# Side-chain swaps in a nanobody against the molybdate transport system regulatory protein

Target, the molybdate transport system regulatory protein: MKPKVQFRLRIYRDDSIAIGPGKVALLEAIAETGSISAAARQIGMSYRRAWVLIDETNKALSSPAVTTIAGGSHGGGTALTPVGEQLVKHYRAVENTARVAATADIAALTRLLAP

Starting nanobody, numbered sequentially along the chain: QVQLVETGGGLVQAGGSLRLSCAASGNTGSNLDMGWYRQAPGKQRELVAAIASSGSTDYADSVQGRFTISRDNAKNAVYLQMNSLTPEDTAVYFCNALVKRPDSDTDYYDYWGQGTQVTVSS

Folding the sequences together gives this model.
Amino acid sequence: MKPKVQFRLRIYRDDSIAIGPGKVALLEAIAETGSISAAARQIGMSYRRAWVLIDETNKALSSPAVTTIAGGSHGGGTALTPVGEQLVKHYRAVENTARVAATADIAALTRLLAP
Amino acid sequence: QVQLVETGGGLVQAGGSLRLSCAASGNTGSNLDMGWYRQAPGKQRELVAAIASSGSTDYADSVQGRFTISRDNAKNAVYLQMNSLTPEDTAVYFCNALVKRPDSDTDYYDYWGQGTQVTVSS
Repeated sequence: MKPKVQFRLRIYRDDSIAIGPGKVALLEAIAETGSISAAARQIGMSYRRAWVLIDETNKALSSPAVTTIAGGSHGGGTALTPVGEQLVKHYRAVENTARVAATADIAALTRLLAP
Repeated sequence: QVQLVETGGGLVQAGGSLRLSCAASGNTGSNLDMGWYRQAPGKQRELVAAIASSGSTDYADSVQGRFTISRDNAKNAVYLQMNSLTPEDTAVYFCNALVKRPDSDTDYYDYWGQGTQVTVSS
């Protein structure tokens, strides 16, 4: 069985995580599904939790990452803004860069694990 | 630690109005994400209305246009104005607050009030 390696980048604003792996996963689910309800179901989260997190994410940024589009009053018609797309893009780019740069050290760490 | 106290429940005739209040205490420090839930006998608790720390609001379809959630940040309080009430609105109404867990970007602690009864007679 191959060890699982995760980078969990957290960018704080004040005392809270403004950008993190959970929020990015939610944004990706919104981009895929187009609705808060469907995104929440996809990632195993309640609607109330997803709704609150979107609001928190938008508040933490200079411009919103998520917007409501016409035709939906309750969880339908939700999309990423250009800022939201950039947030996801750069977050995943940081992960990839870190993983590539740290290949040898990660391998050394995983060789220390019990069989 | 947050304590929530609901007031404003009671008996009202169909078509009438009530205003529920929820006061939060316990050194909240900032605007909380708050909401109102209700539970009718034999049914599951359901979200009625939510207000985010930003002031954004969301409503259940069954109450859209009849209920309004609002907040008074100076008093650390949230309100639910309920208009055009029907017997189907009869339930215990619970105030809820979410407080972010510091070691997660997605998890919250849930805090609940004890509930206030709303009874709508026909």

All structures and outcomes below were predicted by a model, and none was measured experimentally.

## The target helix from Arg48 to Asp55

The first design placed tryptophan in place of Ala50 and histidine in place of Ala52 in the binder's CDR2. Ala50 had rested against target Arg48 and Trp51, and Ala52 against target Trp51 and Asp55. Introduced into the parent (the best design so far, here the starting one), the swaps produced a large loss in predicted binding, and neither was kept. No reliable bound structure emerged, possibly because two bulky rings could not fit where methyl groups had met the helix.

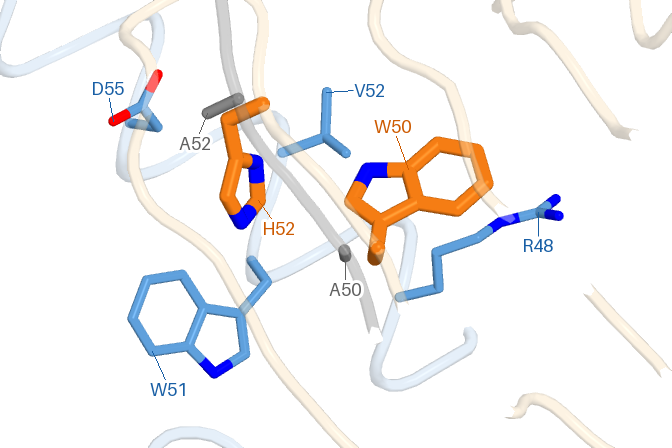
Tryptophan in place of Ala50 and histidine in place of Ala52, with old side chains in gray, new ones in orange, and target Arg48, Trp51, Val52 and Asp55 in blue. The close-ups each come from a single predicted structure, whose polar contacts are dashed; a bond that most other predictions lack is treated as absent in the text.

The next design carried isoleucine in place of Leu98 and asparagine in place of Ser104, both in CDR3. Leu98 had contacted target Arg48 and Val52, whereas Ser104 only grazed target Ile17. The variant was predicted to perform worse than the parent. Asn104 remained peripheral, but Ile98 lost target Val52, suggesting that a side chain branched nearer the backbone fitted this site less well.

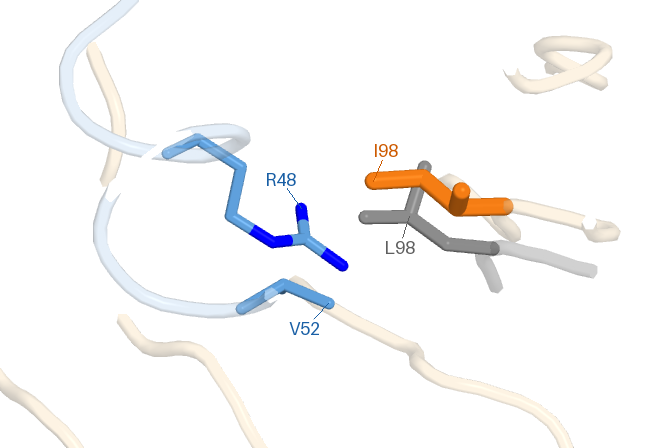
Isoleucine in place of Leu98, with target Arg48 and Val52.

Glycine in place of Asp33 in CDR1 was paired with tryptophan in place of Asp110 in CDR3. Asp33 had lain against target Val52, and Asp110 just reached target Arg49. Carrying these swaps, the modelled complex appeared far less stable than the parent's. Its geometry was too uncertain to show why, although a looser CDR1 or the loss of an acid near the target's arginines could have contributed.

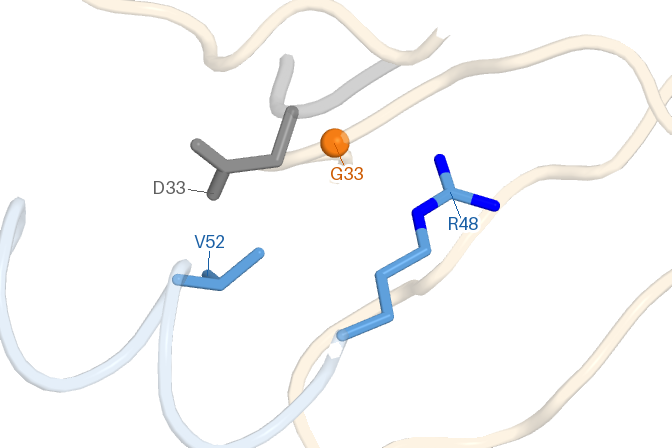
Glycine in place of Asp33, with target Arg48 and Val52.

Another design put glutamine in place of Gly35, which had brushed target Arg48, and isoleucine in place of Thr106. Thr106 had contacted target Gly22, Met45 and Leu53 and made a backbone hydrogen bond to target Arg49. Predicted affinity fell relative to the parent. Ile106 retained target Gly22 and Leu53, while Gln35 pressed against target Arg48, which lost its hydrogen bond to binder Asn96. Crowding of that arginine was a plausible cause, though the swaps were not tested apart.

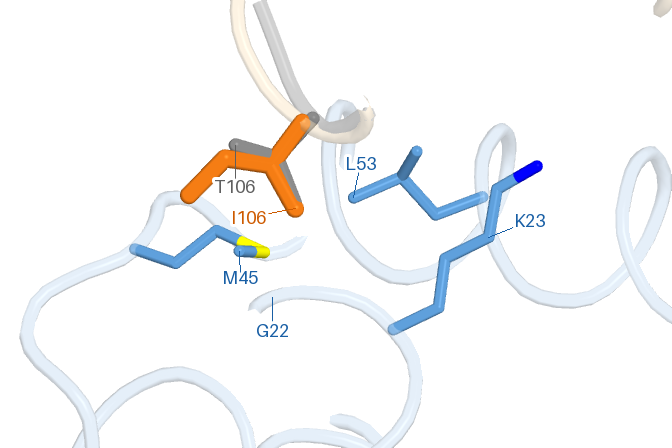
Isoleucine in place of Thr106, with target Gly22, Lys23, Met45 and Leu53.

CDR2 then received threonine in place of Ala52, the neighbour of target Trp51 and Asp55, and histidine in place of Tyr59, which had no persistent target contact. Adding these swaps was expected to make binding little different, and the parent was retained. Thr52 kept both contacts and added a hydrogen bond to target Asp55, while His59 stayed out of the interface. The new bond may only have repaid the cost of removing water from the polar groups.

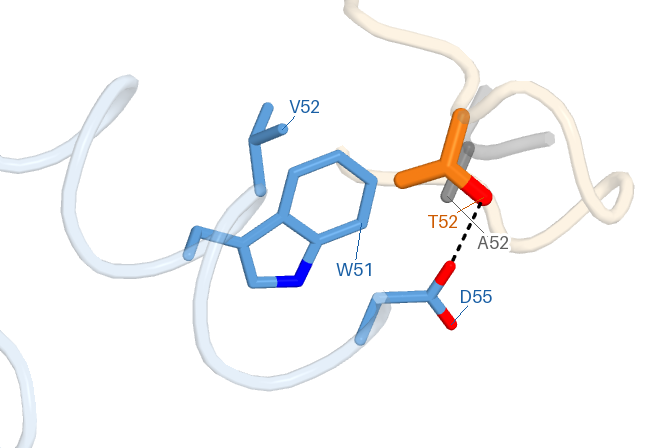
Threonine in place of Ala52, with target Trp51, Val52 and Asp55.

## CDR3 and the neighbouring loops

Asparagine in place of Asp105 was combined with glutamine in place of Tyr108. Asp105 had nestled against target Ile17, Gly20, Gly22 and Lys23, hydrogen bonding to the backbone of the last two. Tyr108 had covered target Arg49, Val52 and Leu53 and hydrogen bonded to target Glu56. With these swaps, the target was predicted to be engaged far worse than by the parent. Asn105 kept only target Ile17, Gln108 scarcely reached target Arg49, and binder Tyr37 lost its hydrogen bond to target Arg48. CDR3 had probably given up a polar anchor and a hydrophobic one together.

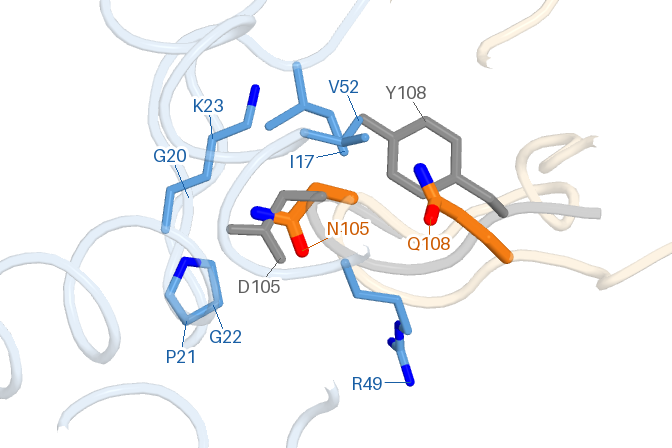
Asparagine in place of Asp105 and glutamine in place of Tyr108, with target Ile17, Gly22, Lys23, Arg49 and Val52.

The following design had lysine in place of Leu98, beside target Arg48 and Val52, and valine in place of Thr106, beside target Gly22, Met45, Arg49 and Leu53. In the parent, this pair produced a large loss in computed binding. The nanobody could not be placed with confidence. A positive charge next to target Arg48 seemed a likelier cause than the similarly sized valine.

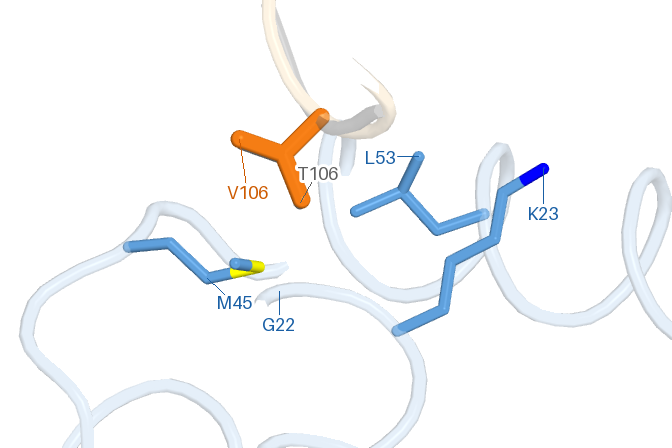
Valine in place of Thr106, with target Gly22, Lys23, Met45 and Leu53.

Phenylalanine in place of Ala50, which had adjoined target Arg48 and Trp51, came with tyrosine in place of Lys100. That lysine had formed a salt bridge with target Glu56 while lying near the like charge of target Lys23. In the prediction, the variant performed far worse than the parent. No dependable arrangement was found, and either crowding at binder position 50 or removal of the salt bridge could have been responsible.

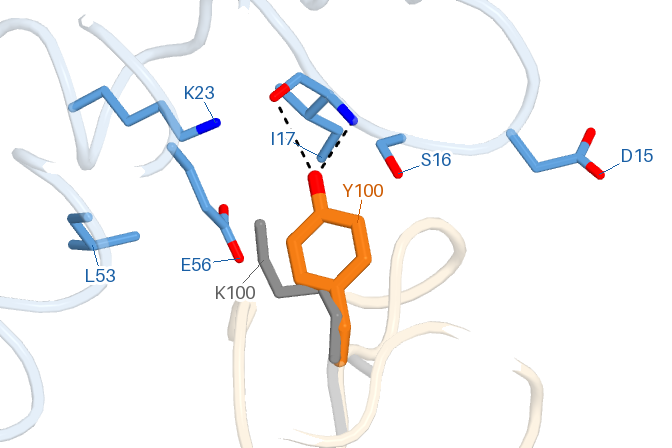
Tyrosine in place of Lys100, with target Ile17, Lys23, Leu53 and Glu56.

Proline in place of Ala52 was tried with isoleucine in place of Leu98. The alanine had touched target Trp51 and Asp55, and the leucine target Arg48 and Val52. The computed complex appeared much less stable than the parent's, and its contacts could not be assigned. Isoleucine here had already featured in a poorer design, and proline may additionally have distorted the CDR2 backbone.

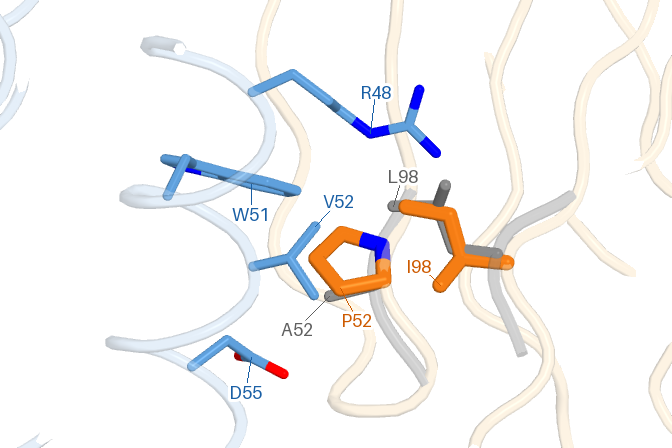
Proline in place of Ala52 and isoleucine in place of Leu98, overlaid on the parent's pose, with target Arg48, Trp51, Val52 and Asp55.

A further design used tryptophan in place of Asp58 and tyrosine in place of Asp105. Asp58 had contacted target Tyr47 and Trp51, hydrogen bonding to the former, and Asp105 had held the target backbone at Gly22 and Lys23. Modelled affinity fell relative to the parent. Trp58 preserved the old contacts, but Tyr105 moved to target Arg8. Hydrogen bonds from binder Tyr37 to target Arg48 and from binder Asp103 to target Arg10 also disappeared. The tyrosine ring presumably could not occupy the aspartate's niche.

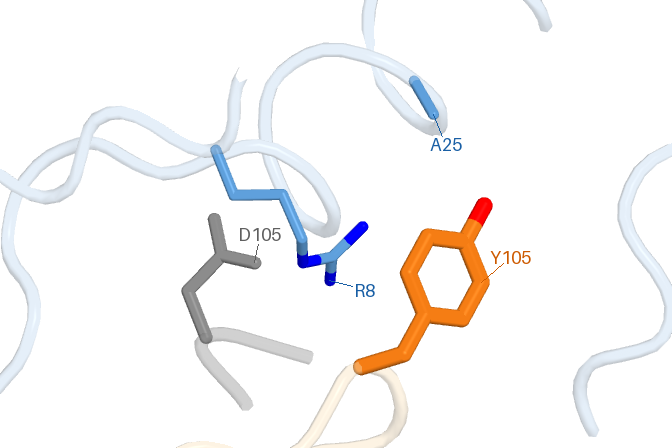
Tyrosine in place of Asp105, with the parent overlaid on the new pose and target Arg8 and Ala25 drawn.

Aspartate in place of Ser53, which had no lasting target contact, accompanied alanine in place of Asp105, the partner of target Gly22 and Lys23. Adding the pair was expected to make binding weaker. Asp53 gained a salt bridge with target Lys59, but Ala105 touched only target Ile17, and binder Tyr37 again lost its bond to target Arg48. The new ion pair apparently could not make up for the missing hydrogen bonds.

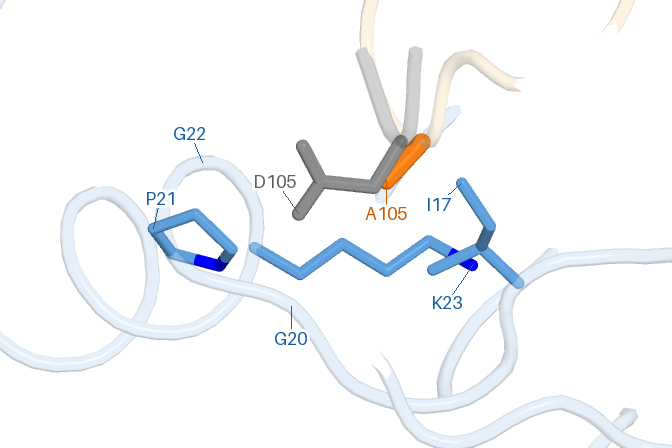
Alanine in place of Asp105, with target Ile17 and Gly20 through Lys23.

Next came isoleucine in place of Asp33, which had leaned on target Val52, and tyrosine in place of Lys100, which had paired with target Glu56. With both present, the modelled target was engaged far worse than by the parent. No trustworthy binding geometry resulted. Both designs containing Tyr100 had ended this way, hinting that the salt bridge mattered, although each carried a second swap.

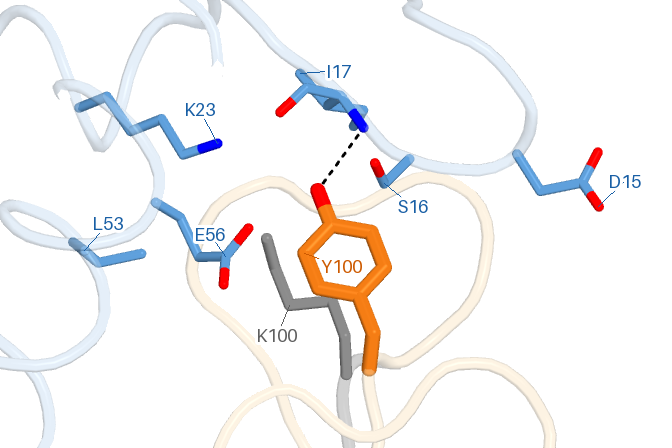
Tyrosine in place of Lys100, shown with target Ile17, Lys23, Leu53 and Glu56.

## The surface around target Lys23, Leu53 and Glu56

Arginine in place of Lys100 was combined with phenylalanine in place of Tyr108. Both old residues had bonded to target Glu56, and the tyrosine had also lain across target Arg49, Val52 and Leu53. Introduced into the parent, the swaps produced a gain in predicted binding, and this design became the new parent. Arg100 kept the salt bridge, still near target Lys23. Phe108 kept the ring contacts and made a backbone hydrogen bond to target Arg49, while binder Asp58 and Tyr59 gained hydrogen bonds to target His74. The tyrosine hydroxyl thus seemed dispensable when the ring and nearby positive charge remained, but neither swap could be credited alone.

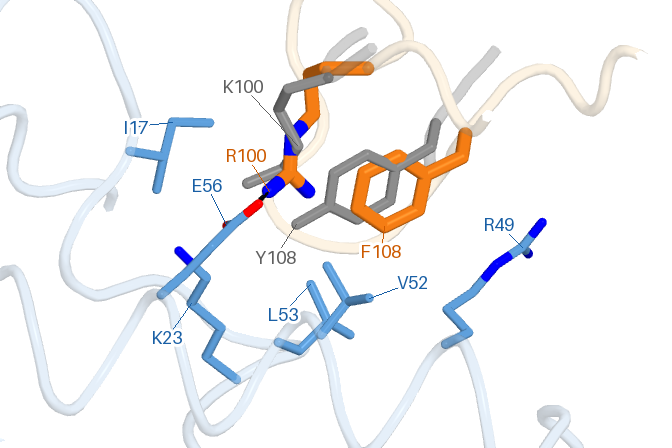
Arginine in place of Lys100 and phenylalanine in place of Tyr108, with target Lys23, Arg49, Val52, Leu53 and Glu56.

This parent received valine in place of Thr57, which had skimmed target Trp51, and asparagine in place of Asp105, still seated against target Ile17, Gly20, Gly22 and Lys23. The variant was computed to perform worse than the parent. Val57 stayed marginal, and the bonds to target His74 vanished. Asn105 kept its hydrogen bonds to target Gly22 and Lys23 but no longer fitted closely against them. These residues lie at the start of a helix, where exposed backbone amides favor a negative charge, which may explain why every replacement for Asp105 appeared in a poorer design.

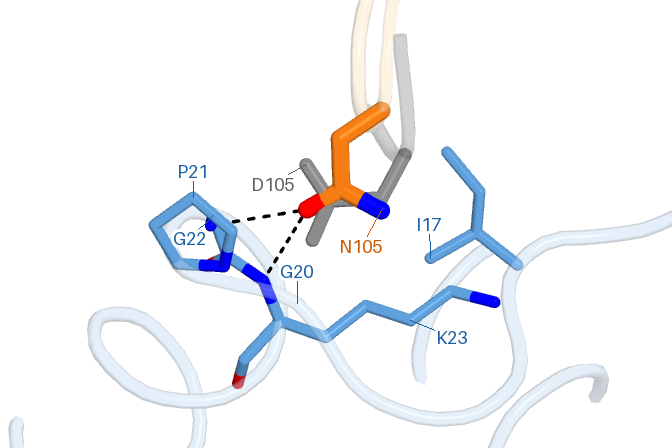
Asparagine in place of Asp105, with target Ile17 and Gly20 through Lys23.

Valine in place of Met34 was paired with isoleucine in place of Thr106. In the parent, the Met34 backbone hydrogen bonded to target Arg48, and Thr106 contacted target Gly22 and Leu53. Carrying these swaps, the modelled complex appeared more stable, and the design became the parent. Ile106 extended its contacts to target Lys23, whereas Val34 only grazed target Arg48. The bonds to target His74 were lost, as was that from binder Phe108 to target Arg49. Better nonpolar packing may have outweighed these losses, though an effect of Val34 on CDR1 shape was also possible. The result pointed to Gln35 as the liability in the earlier Ile106 design.

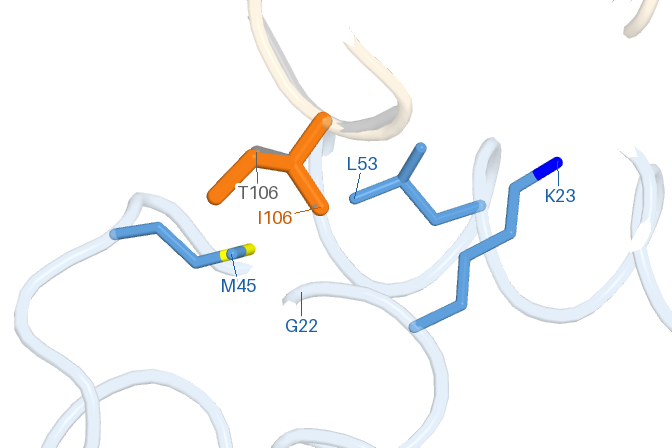
Isoleucine in place of Thr106, shown with target Gly22, Lys23, Met45 and Leu53.

## Target Arg48, Arg49 and the rest of their helix

The next design had glutamate in place of Gly35 and leucine in place of Thr57, which had lightly touched target Arg48 and Trp51, respectively. Predicted affinity fell sharply relative to the parent. Leu57 remained peripheral. Target Arg48 formed salt bridges with binder Glu35 and Asp110 and settled against binder Tyr37, but lost its contact with binder Leu47 and its bond to the binder Asp33 backbone. As with glutamine, a side chain at position 35 seemed to disturb the arginine's seating, even with a complementary charge.

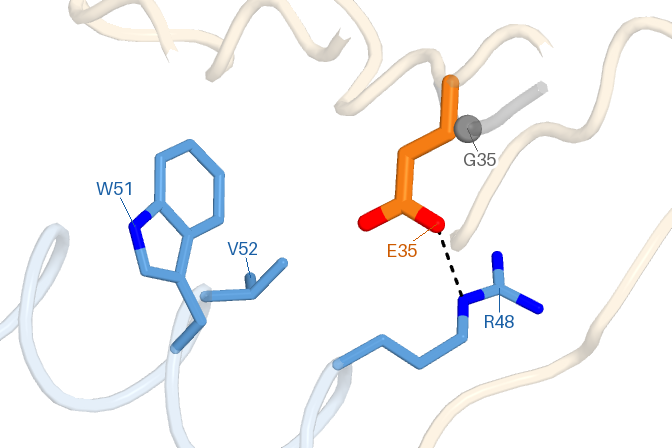
Glutamate in place of Gly35, with target Arg48, Trp51 and Val52.

Valine in place of Ile106 was then tested with glutamate in place of Asp110. Ile106 had contacted target Gly22, Lys23 and Leu53, and Asp110 by now formed a salt bridge with target Arg49. Adding these swaps was expected to leave binding about the same, and they were not carried forward. Val106 lost only target Lys23 and Glu110 preserved the bridge, suggesting that chemical character mattered more than exact length at these sites.

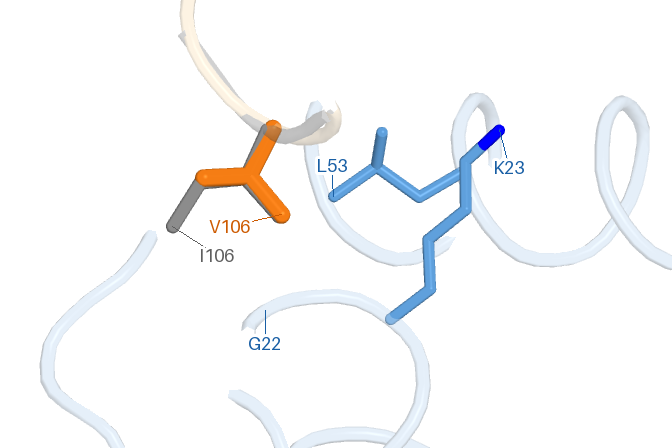
Valine in place of Ile106, with target Gly22, Lys23 and Leu53.

Serine in place of Val34, at the fringe of target Arg48, came with arginine in place of Asp110, the partner of target Arg49. With these swaps, the target was predicted to be engaged far worse than by the parent. The bound structure was left uncertain. Charge reversal probably turned attraction into repulsion, and serine may also have weakened the packing beneath CDR1.

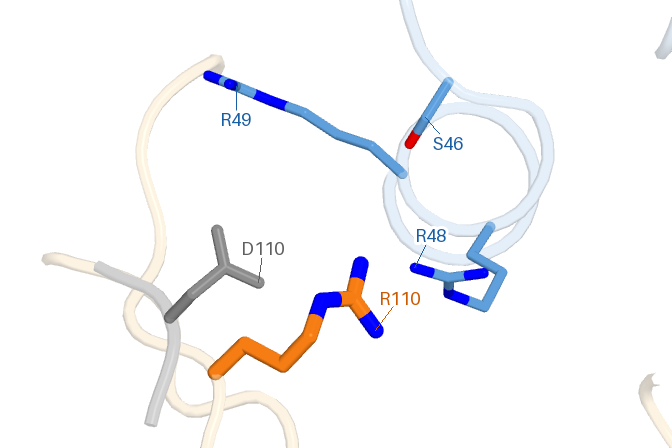
Arginine in place of Asp110, with target Ser46, Arg48 and Arg49.

Histidine in place of Asp33 was combined with glycine in place of Ser54. Asp33 had bonded through its backbone to target Arg48, touched target Val52 and sat near the like charge of target Glu56. Ser54 had hydrogen bonded to target Asp55 and contacted target Lys59. Introduced into the parent, the pair produced a loss in predicted binding. His33 kept the backbone bond and the packing, and added a hydrogen bond to target Glu56. However, Gly54 hardly reached either former partner, and binder Phe108 came away from target Arg49. These losses likely outweighed any relief of charge repulsion.

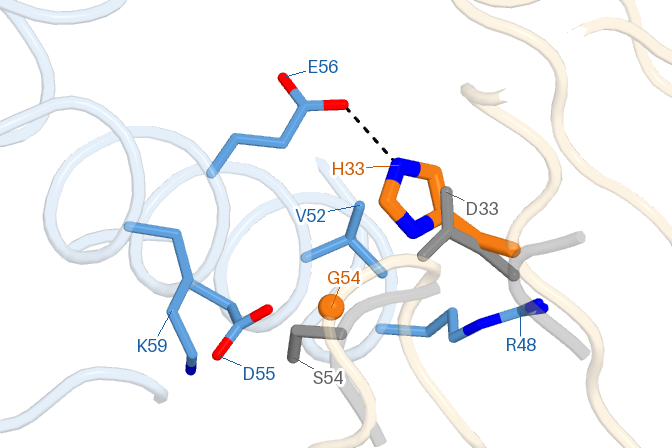
Histidine in place of Asp33 and glycine in place of Ser54, with target Arg48, Val52, Asp55, Glu56 and Lys59.

## The interface as a whole

The best design carried valine in place of Met34, arginine in place of Lys100, isoleucine in place of Thr106 and phenylalanine in place of Tyr108. It was predicted to bind far better than the starting nanobody, with a confidently modelled interface.

Final sequence: QVQLVETGGGLVQAGGSLRLSCAASGNTGSNLDVGWYRQAPGKQRELVAAIASSGSTDYADSVQGRFTISRDNAKNAVYLQMNSLTPEDTAVYFCNALVRRPDSDIDFYDYWGQGTQVTVSS

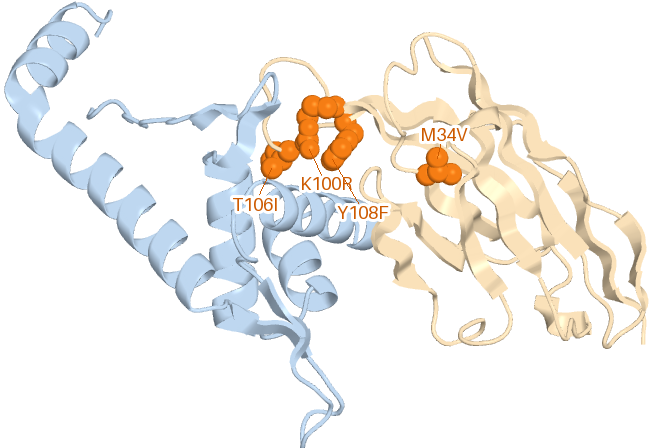
The whole final complex, with the target in pale blue, the binder in pale orange and the side chains that differ from the start as orange spheres.

The predictions favored a CDR3 with aspartate at position 105 against the backbone of target Gly22 and Lys23, followed by isoleucine or valine at 106 against target Leu53. They also favored an aromatic ring at binder position 108 over target Arg49, Val52 and Leu53, a positive charge at 100 for target Glu56, and an acid at 110 for target Arg49.

Along the central target helix, they favored small residues at binder positions 50 and 52 beside target Trp51, with Ser54 bonding to target Asp55. Target Arg48 was best accommodated among binder Asp33, Tyr37, Leu47, Asn96 and Leu98, with Gly35 leaving it room.

Because swaps came in pairs, these preferences remained inferences. The predictions disfavored designs with bulky rings at binder position 50 or 52, proline at 52, a long side chain at 35, isoleucine at 98, tyrosine at 100, positive charge at 98 or 110, or any tested replacement for Asp105. An added salt bridge or hydrogen bond did not by itself ensure better predicted binding.